# Side-chain substitutions in a minibinder against a CRM domain-containing protein

An arginine on a target helix, beside a stretch of β-strand, is the landmark of the site examined here. The target is a CRM domain-containing protein from a Thiotrichaceae bacterium, and the binder is an 81-residue helical miniprotein. All structures and outcomes below are predictions, and none is an experimental measurement.

Target sequence: MAAEEIIHQQQKRKLRSLAHALRPIVTVGGSGLTPAVLNEIELSLNHHELLKIKLSCGDKAARKKVREEICSETGGHLIQEIGGIIVIYRKTKVITKKSKSKKNAPNKRQPGKARIAESRPSRRR

Starting binder: SNYSREELERRVRELAVKYPHYLEDALDYAKREGLISEEQGRRYENIVEDSDLFEEFLSALSYENLERFYREYLEIVEENQ

That arginine, Arg16, has the target's Lys12, Arg13 and His20 as helical neighbours, while the strand carries Gln80, Glu81 and Ile82. Each step alters the current lead, the best binder so far, and is compared with it.

## 1. E45A

Binder Glu45, in helix 3, has no lasting contact with the target. Binding after E45A is predicted to be about the same, and the starting design stays. The variant cannot be placed reliably, so the comparison says little about alanine here.

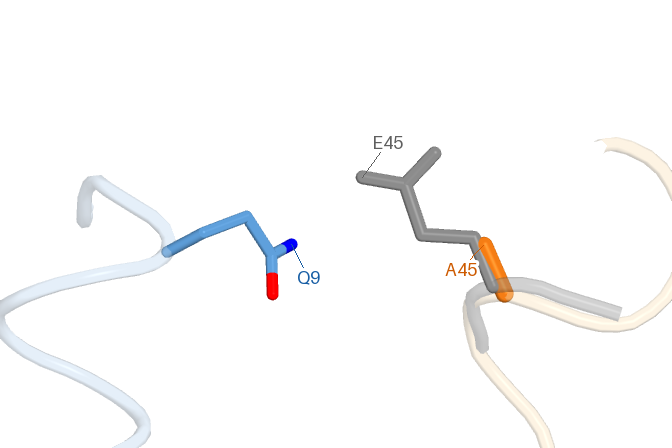
E45A near target Gln9, with the old side chain gray, the new one orange and target residues blue. Dashes in these pictures mark polar contacts in a single prediction; a bond that most other predictions lack is treated as absent in the text.

## 2. D28E/E49D

Binder Asp28, in helix 2, forms a salt bridge with target Arg13, while the loop residue Glu49 packs against target Lys12 and pairs with Lys12 and Arg16. Per the model, D28E/E49D probably lowers affinity, and it is dropped. No dependable pose emerges. Charge is conserved, so side-chain reach may matter at either position.

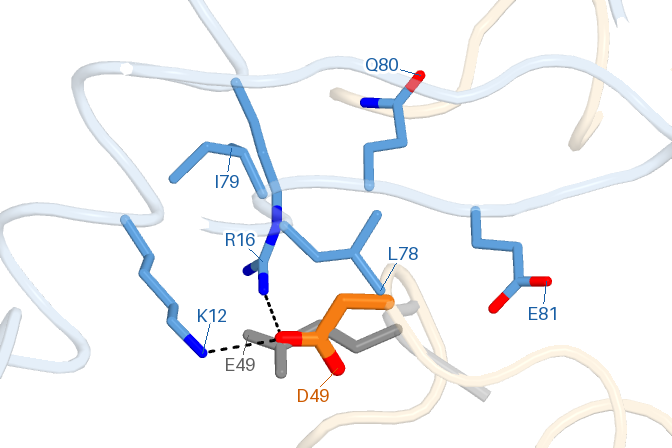
E49D with target Lys12, Arg16 and Leu78 to Glu81.

## 3. V48Y

Binder Val48, in the same loop, rests on target Arg16 and Gln80 and shares a backbone hydrogen bond with Glu81. As for V48Y, the binder is expected to bind worse, and valine stays. The pose is uncertain, but an aromatic ring may be too large for this junction of helix and strand.

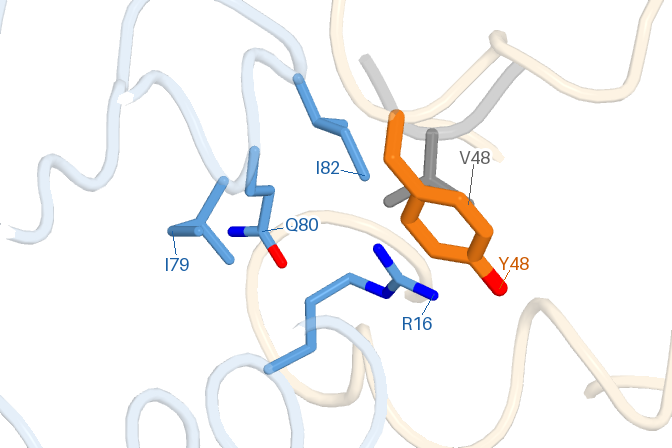
V48Y with target Arg16, Ile79, Gln80 and Ile82.

## 4. P20A

Binder Pro20, in helix 2, lies against target Gln80 and Ile82. Predicted binding after P20A improves greatly, and the variant becomes the current lead. Ala20 only grazes target Arg16, Gln80 and Ile82, but binder Ala16 now packs on Ile82. Removing the rigid ring plausibly lets helix 1 settle against the strand.

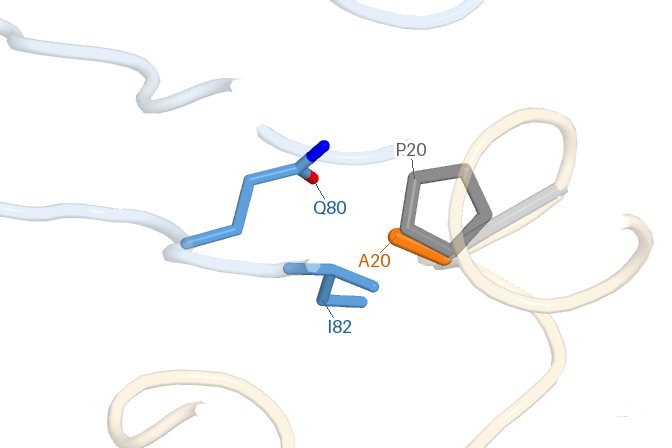
P20A with target Gln80 and Ile82, the old binder laid onto the new pose.

## 5. R13E/D50N/D52E

Binder Arg13, in helix 1, makes no steady contact. In the loop, Asp50 sits near the like-charged target Glu81, and Asp52 of helix 4 brushes target Lys60 and Lys64. Following R13E/D50N/D52E, the binder is predicted to bind more strongly, and all three are kept.

Glu13 packs on target Gly83, while Asn50 and Glu52 touch the target only lightly. Binder Val17 gains packing on target Ile85, and binder Glu55 a salt bridge with Lys60. Added acidity may suit this basic target, though no single substitution can be credited.

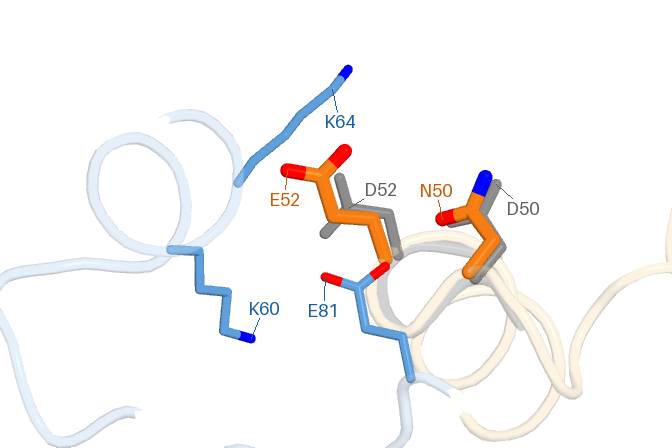
D52E and D50N with target Lys60, Lys64 and Glu81.

## 6. Y19F/E52W

Binder Tyr19, in a loop, packs on target His20, and Glu52 skims target Lys60 and Lys64. Binding after Y19F/E52W is predicted to be weaker, so neither is retained. Phe19 still meets His20, and Trp52 spreads over target Lys60, Ala61 and Lys64. The added contact does not explain the decline.

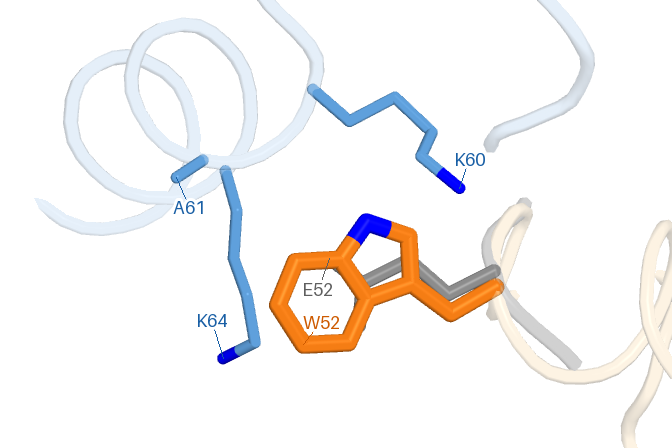
E52W with target Lys60, Ala61 and Lys64.

## 7. Y19T/E55K

Binder Tyr19 leans on target His20, while Glu55 of helix 4 packs and pairs with target Lys60. Per the model, Y19T/E55K probably lowers affinity sharply, and the current lead stands. Thr19 hardly reaches His20 and Lys55 loses steady contact, although binder Glu52 now packs on Lys60. The lost ring, the reversed charge or both could be responsible.

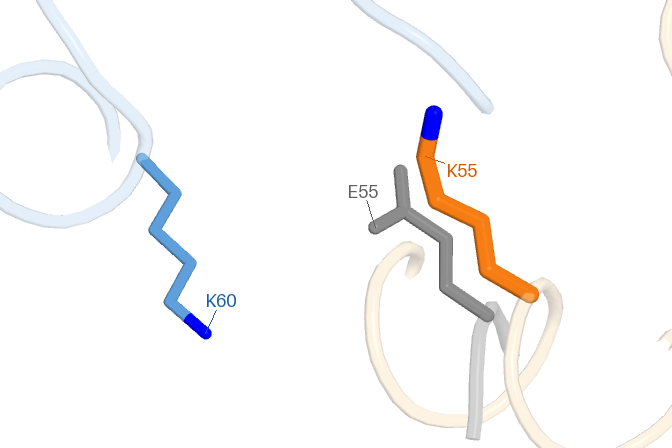
E55K with target Lys60.

## 8. E49D

Binder Glu49, lying along target Lys12 and paired with Lys12 and Arg16, is now shortened alone. As for E49D, the modelled binder ends up binding worse, and glutamate stays. Asp49 keeps the salt bridges but packs on target Leu78 and Gln80 instead of Lys12. Charge alone appears insufficient without glutamate's reach.

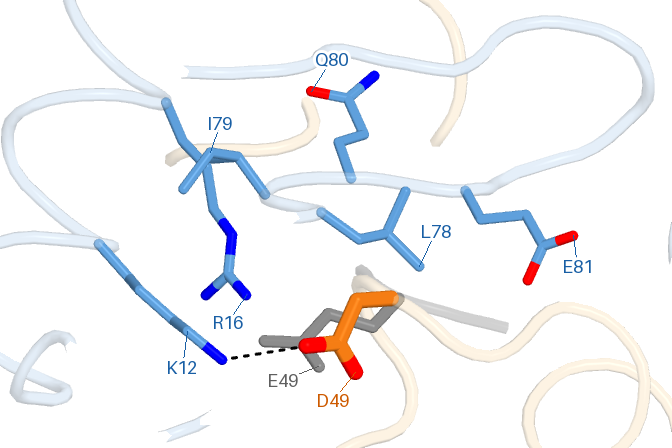
E49D with target Lys12, Arg16 and Leu78 to Glu81.

## 9. A16R/E78K

Binder Ala16 sits on target Ile82, whereas Glu78, in helix 5, has no stable contact. Computed binding after A16R/E78K deteriorates severely, and the pair is discarded. No credible pose is found. Arginine may crowd Ile82, and both substitutions make the binder more positive against a basic target.

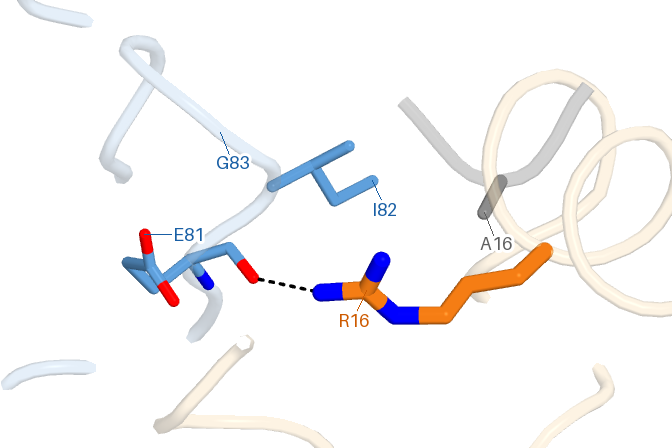
A16R with target Glu81, Ile82 and Gly83.

## 10. E49G

This substitution removes the binder side chain that engages target Lys12 and Arg16. Following E49G, the binder is expected to bind far more weakly, so Glu49 remains. Gly49 makes only glancing contact with target Arg16, Leu78 and Glu81. Losing both charge pairing and packing is the likely cause, perhaps compounded by a looser loop.

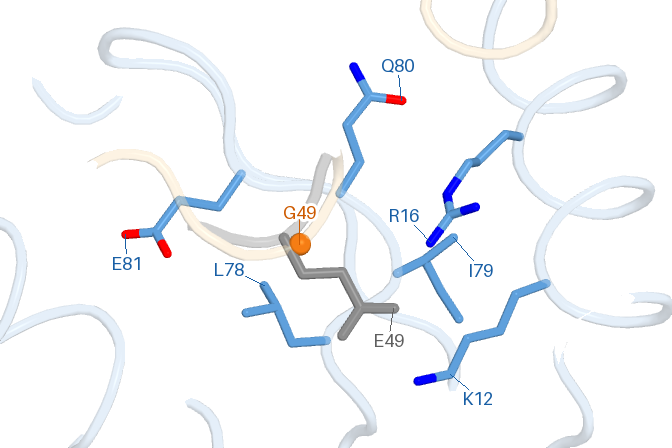
E49G with target Lys12, Arg16 and Leu78 to Glu81.

## 11. I47M/E52L

Binder Ile47, in the loop, scarcely meets target Glu81, and Glu52 is similarly marginal at target Lys60 and Lys64. Binding after I47M/E52L is predicted to be stronger, and both enter the current lead. Met47 remains peripheral, Leu52 packs on Lys60, and binder Glu24 loses its salt bridge with target Arg16. Leucine may suit the lysine's hydrocarbon stem, but its effect is not separated from methionine's.

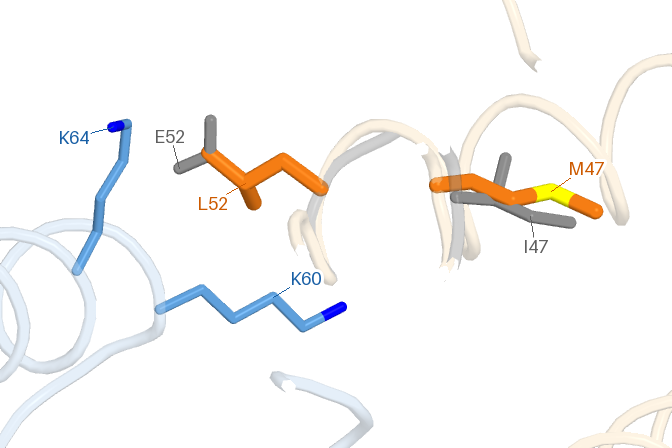
E52L and I47M, shown with target Lys60 and Lys64.

## 12. V17T/A20L

Binder Val17, in helix 1, packs on target Ile82 and Ile85 and hydrogen-bonds through its backbone to Gln80, on which binder Ala20 rests. Per the model, V17T/A20L probably reduces affinity greatly, and it is set aside. The complex is too uncertain to interpret. Leucine may reintroduce crowding at position 20, though threonine could also contribute.

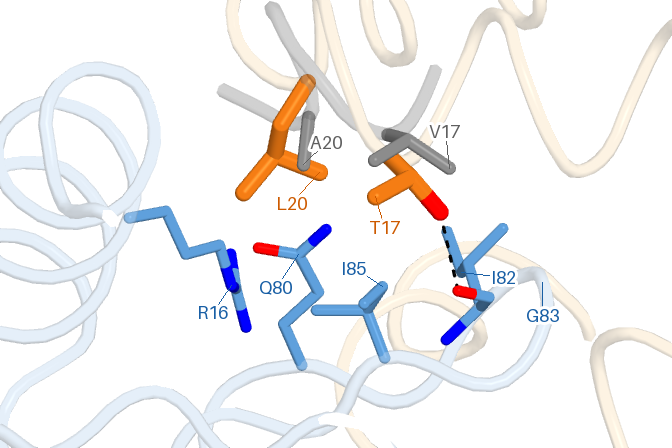
V17T and A20L with target Arg16, Gln80, Ile82 and Ile85.

## 13. A20V/E49K/E55Y

Binder Ala20 touches target Gln80, Glu49 pairs with target Lys12 and Arg16, and Glu55 with target Lys60. As for A20V/E49K/E55Y, predicted binding ends up much worse, and none is kept. No trustworthy pose results. Lost acids, a lysine facing positive charges and added bulk at position 20 are all plausible causes.

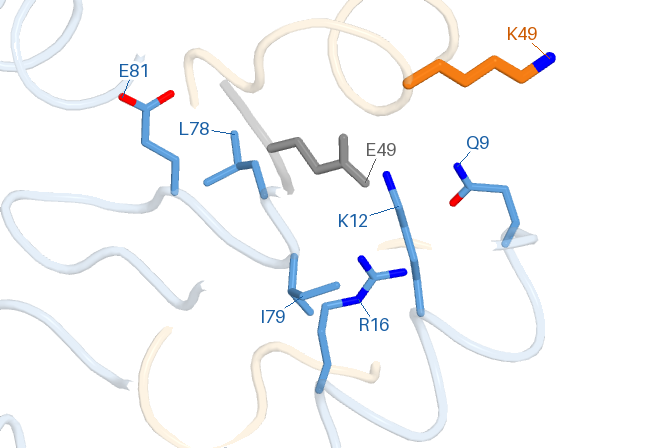
E49K with target Lys12 and Arg16, the variant laid onto the earlier design's pose.

## 14. A16N/A20T

Binder Ala16 and Ala20 lie against target Ile82 and Gln80, respectively. Modelled binding after A16N/A20T deteriorates markedly, so both alanines stay. The binder again lacks a reliable placement. Larger, polar side chains may fit poorly so close to the strand, at either position or both.

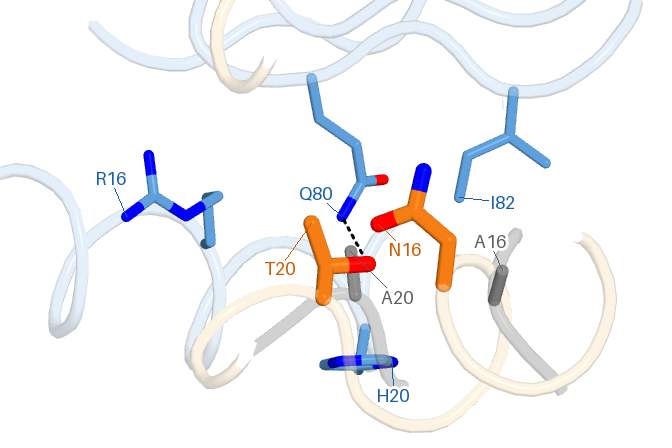
A20T and A16N with target Arg16, His20, Gln80 and Ile82.

## 15. V17E/E78R

Binder Val17 covers target Ile82 and Ile85 and bonds through its backbone to Gln80, while Glu78 makes no lasting contact. Following V17E/E78R, the binder is predicted to bind more strongly, and the variant becomes the current lead.

Glu17 preserves valine's contacts and adds a salt bridge with target Lys52, while Arg78 stays unengaged. Binder Glu13 gains a hydrogen bond to the backbone of target Gly83, and binder Ser51 a backbone hydrogen bond to Glu81. The contacts point to Glu17, whose stem can pack while its tip pairs, but it is not tested alone.

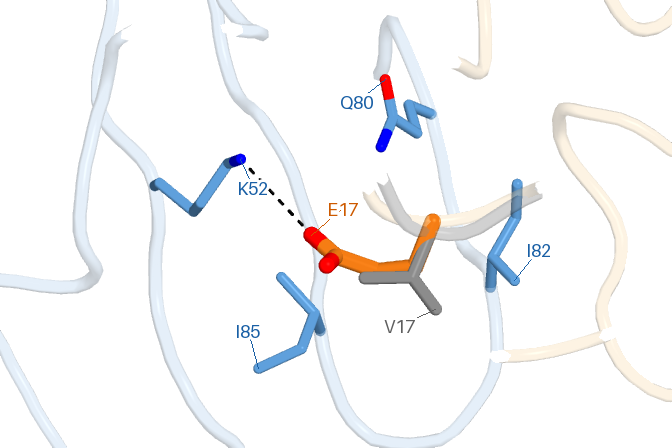
V17E with target Lys52, Gln80, Ile82 and Ile85.

## 16. E49M

Binder Glu49 still packs on target Lys12 and pairs with Lys12 and Arg16. Binding after E49M is expected to be weaker, and glutamate is retained. Met49 packs on target Lys12, Leu78 and Ile79 but cannot form salt bridges. Together with aspartate and glycine, this suggests that the position needs both length and negative charge.

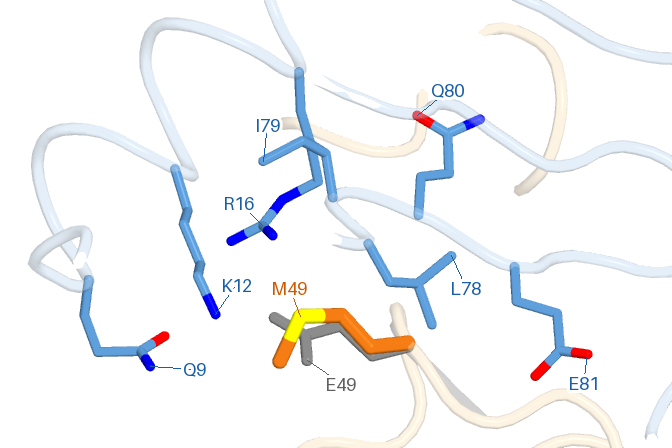
E49M with target Lys12, Arg16, Leu78 and Ile79.

## 17. Y19Q/V48R

Binder Tyr19 packs on target His20, and Val48 rests on target Arg16 while its backbone bonds to Glu81. Per the model, Y19Q/V48R probably lowers affinity substantially, and it is rejected.

Gln19 only brushes His20. Arg48 keeps valine's contacts and hydrogen-bonds to target Gln80, but brings positive charge beside Arg16. Binder Glu17 trades its bonds with target Lys52 and Gln80 for contacts with Gly83 and Gly84, and binder Glu13 loses its bond to Gly83. Repulsion and the lost ring may both disturb the fit.

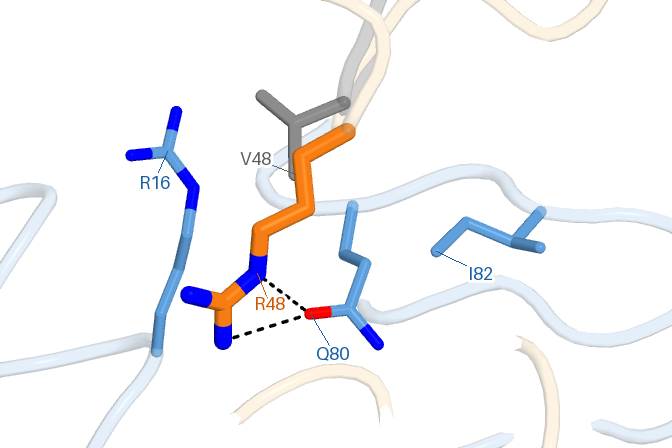
V48R with target Arg16, Gln80 and Ile82.

## 18. N50D

Binder Asn50 lightly touches target Glu81. As for N50D, the binder is predicted to bind about as well as before, and the current lead is unchanged. Asp50 restores a like charge near Glu81, and binder Glu13 loses its hydrogen bond to target Gly83. Neither seems costly, suggesting that D50N contributed little in step 5.

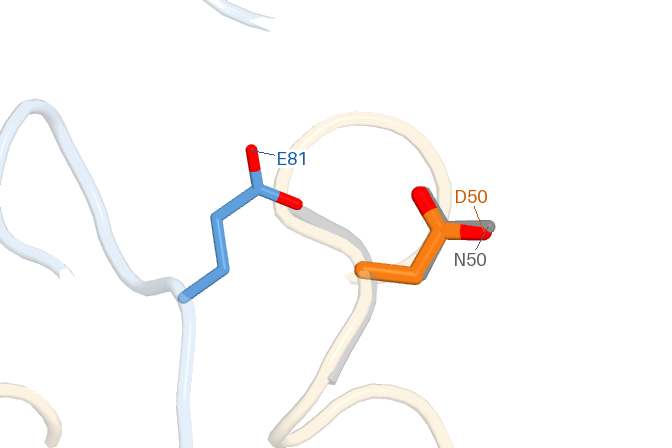
N50D with target Glu81.

## The resulting design and the target's preferences

The best design is that of step 15, carrying R13E/V17E/P20A/I47M/D50N/D52L/E78R. It is predicted to bind far better than the starting binder, with a confidently modelled interface.

Final binder: SNYSREELERRVEELAEKYAHYLEDALDYAKREGLISEEQGRRYENMVENSLLFEEFLSALSYENLERFYREYLEIVRENQ

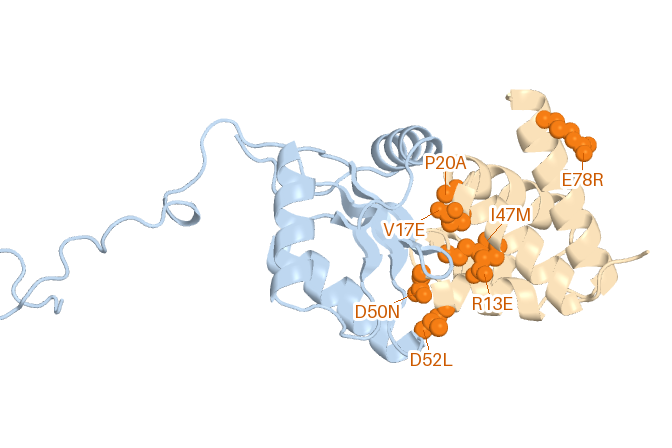
The final complex, with the target pale blue, the binder pale orange and side chains that differ from the start as orange spheres.

The predictions favor acidic side chains facing the target's basic residues. The clearest case is binder Glu49, at target Lys12 and Arg16, where shorter or uncharged replacements fare worse. Binder Glu17 pairs with target Lys52, Glu55 with target Lys60, and Glu24 and Asp25 with target Arg13, although their individual contributions are not isolated.

Along the target strand, the predictions favor compact residues: alanine at binder position 20, probably alanine at 16, and valine at 48, whose backbone joins that of binder Ser51 in bonding to target Glu81. Binder Tyr19 on target His20, Leu52 on Lys60 and Phe54 on Ile82 supply further packing, while position 50 accepts asparagine or aspartate.

The predictions disfavor proline at binder position 20 and tyrosine at 48. With less certainty, because these substitutions come in combination, they also disfavor larger side chains at 16 and 20, loss of the ring at 19, and positive charge at 48, 49 or 55.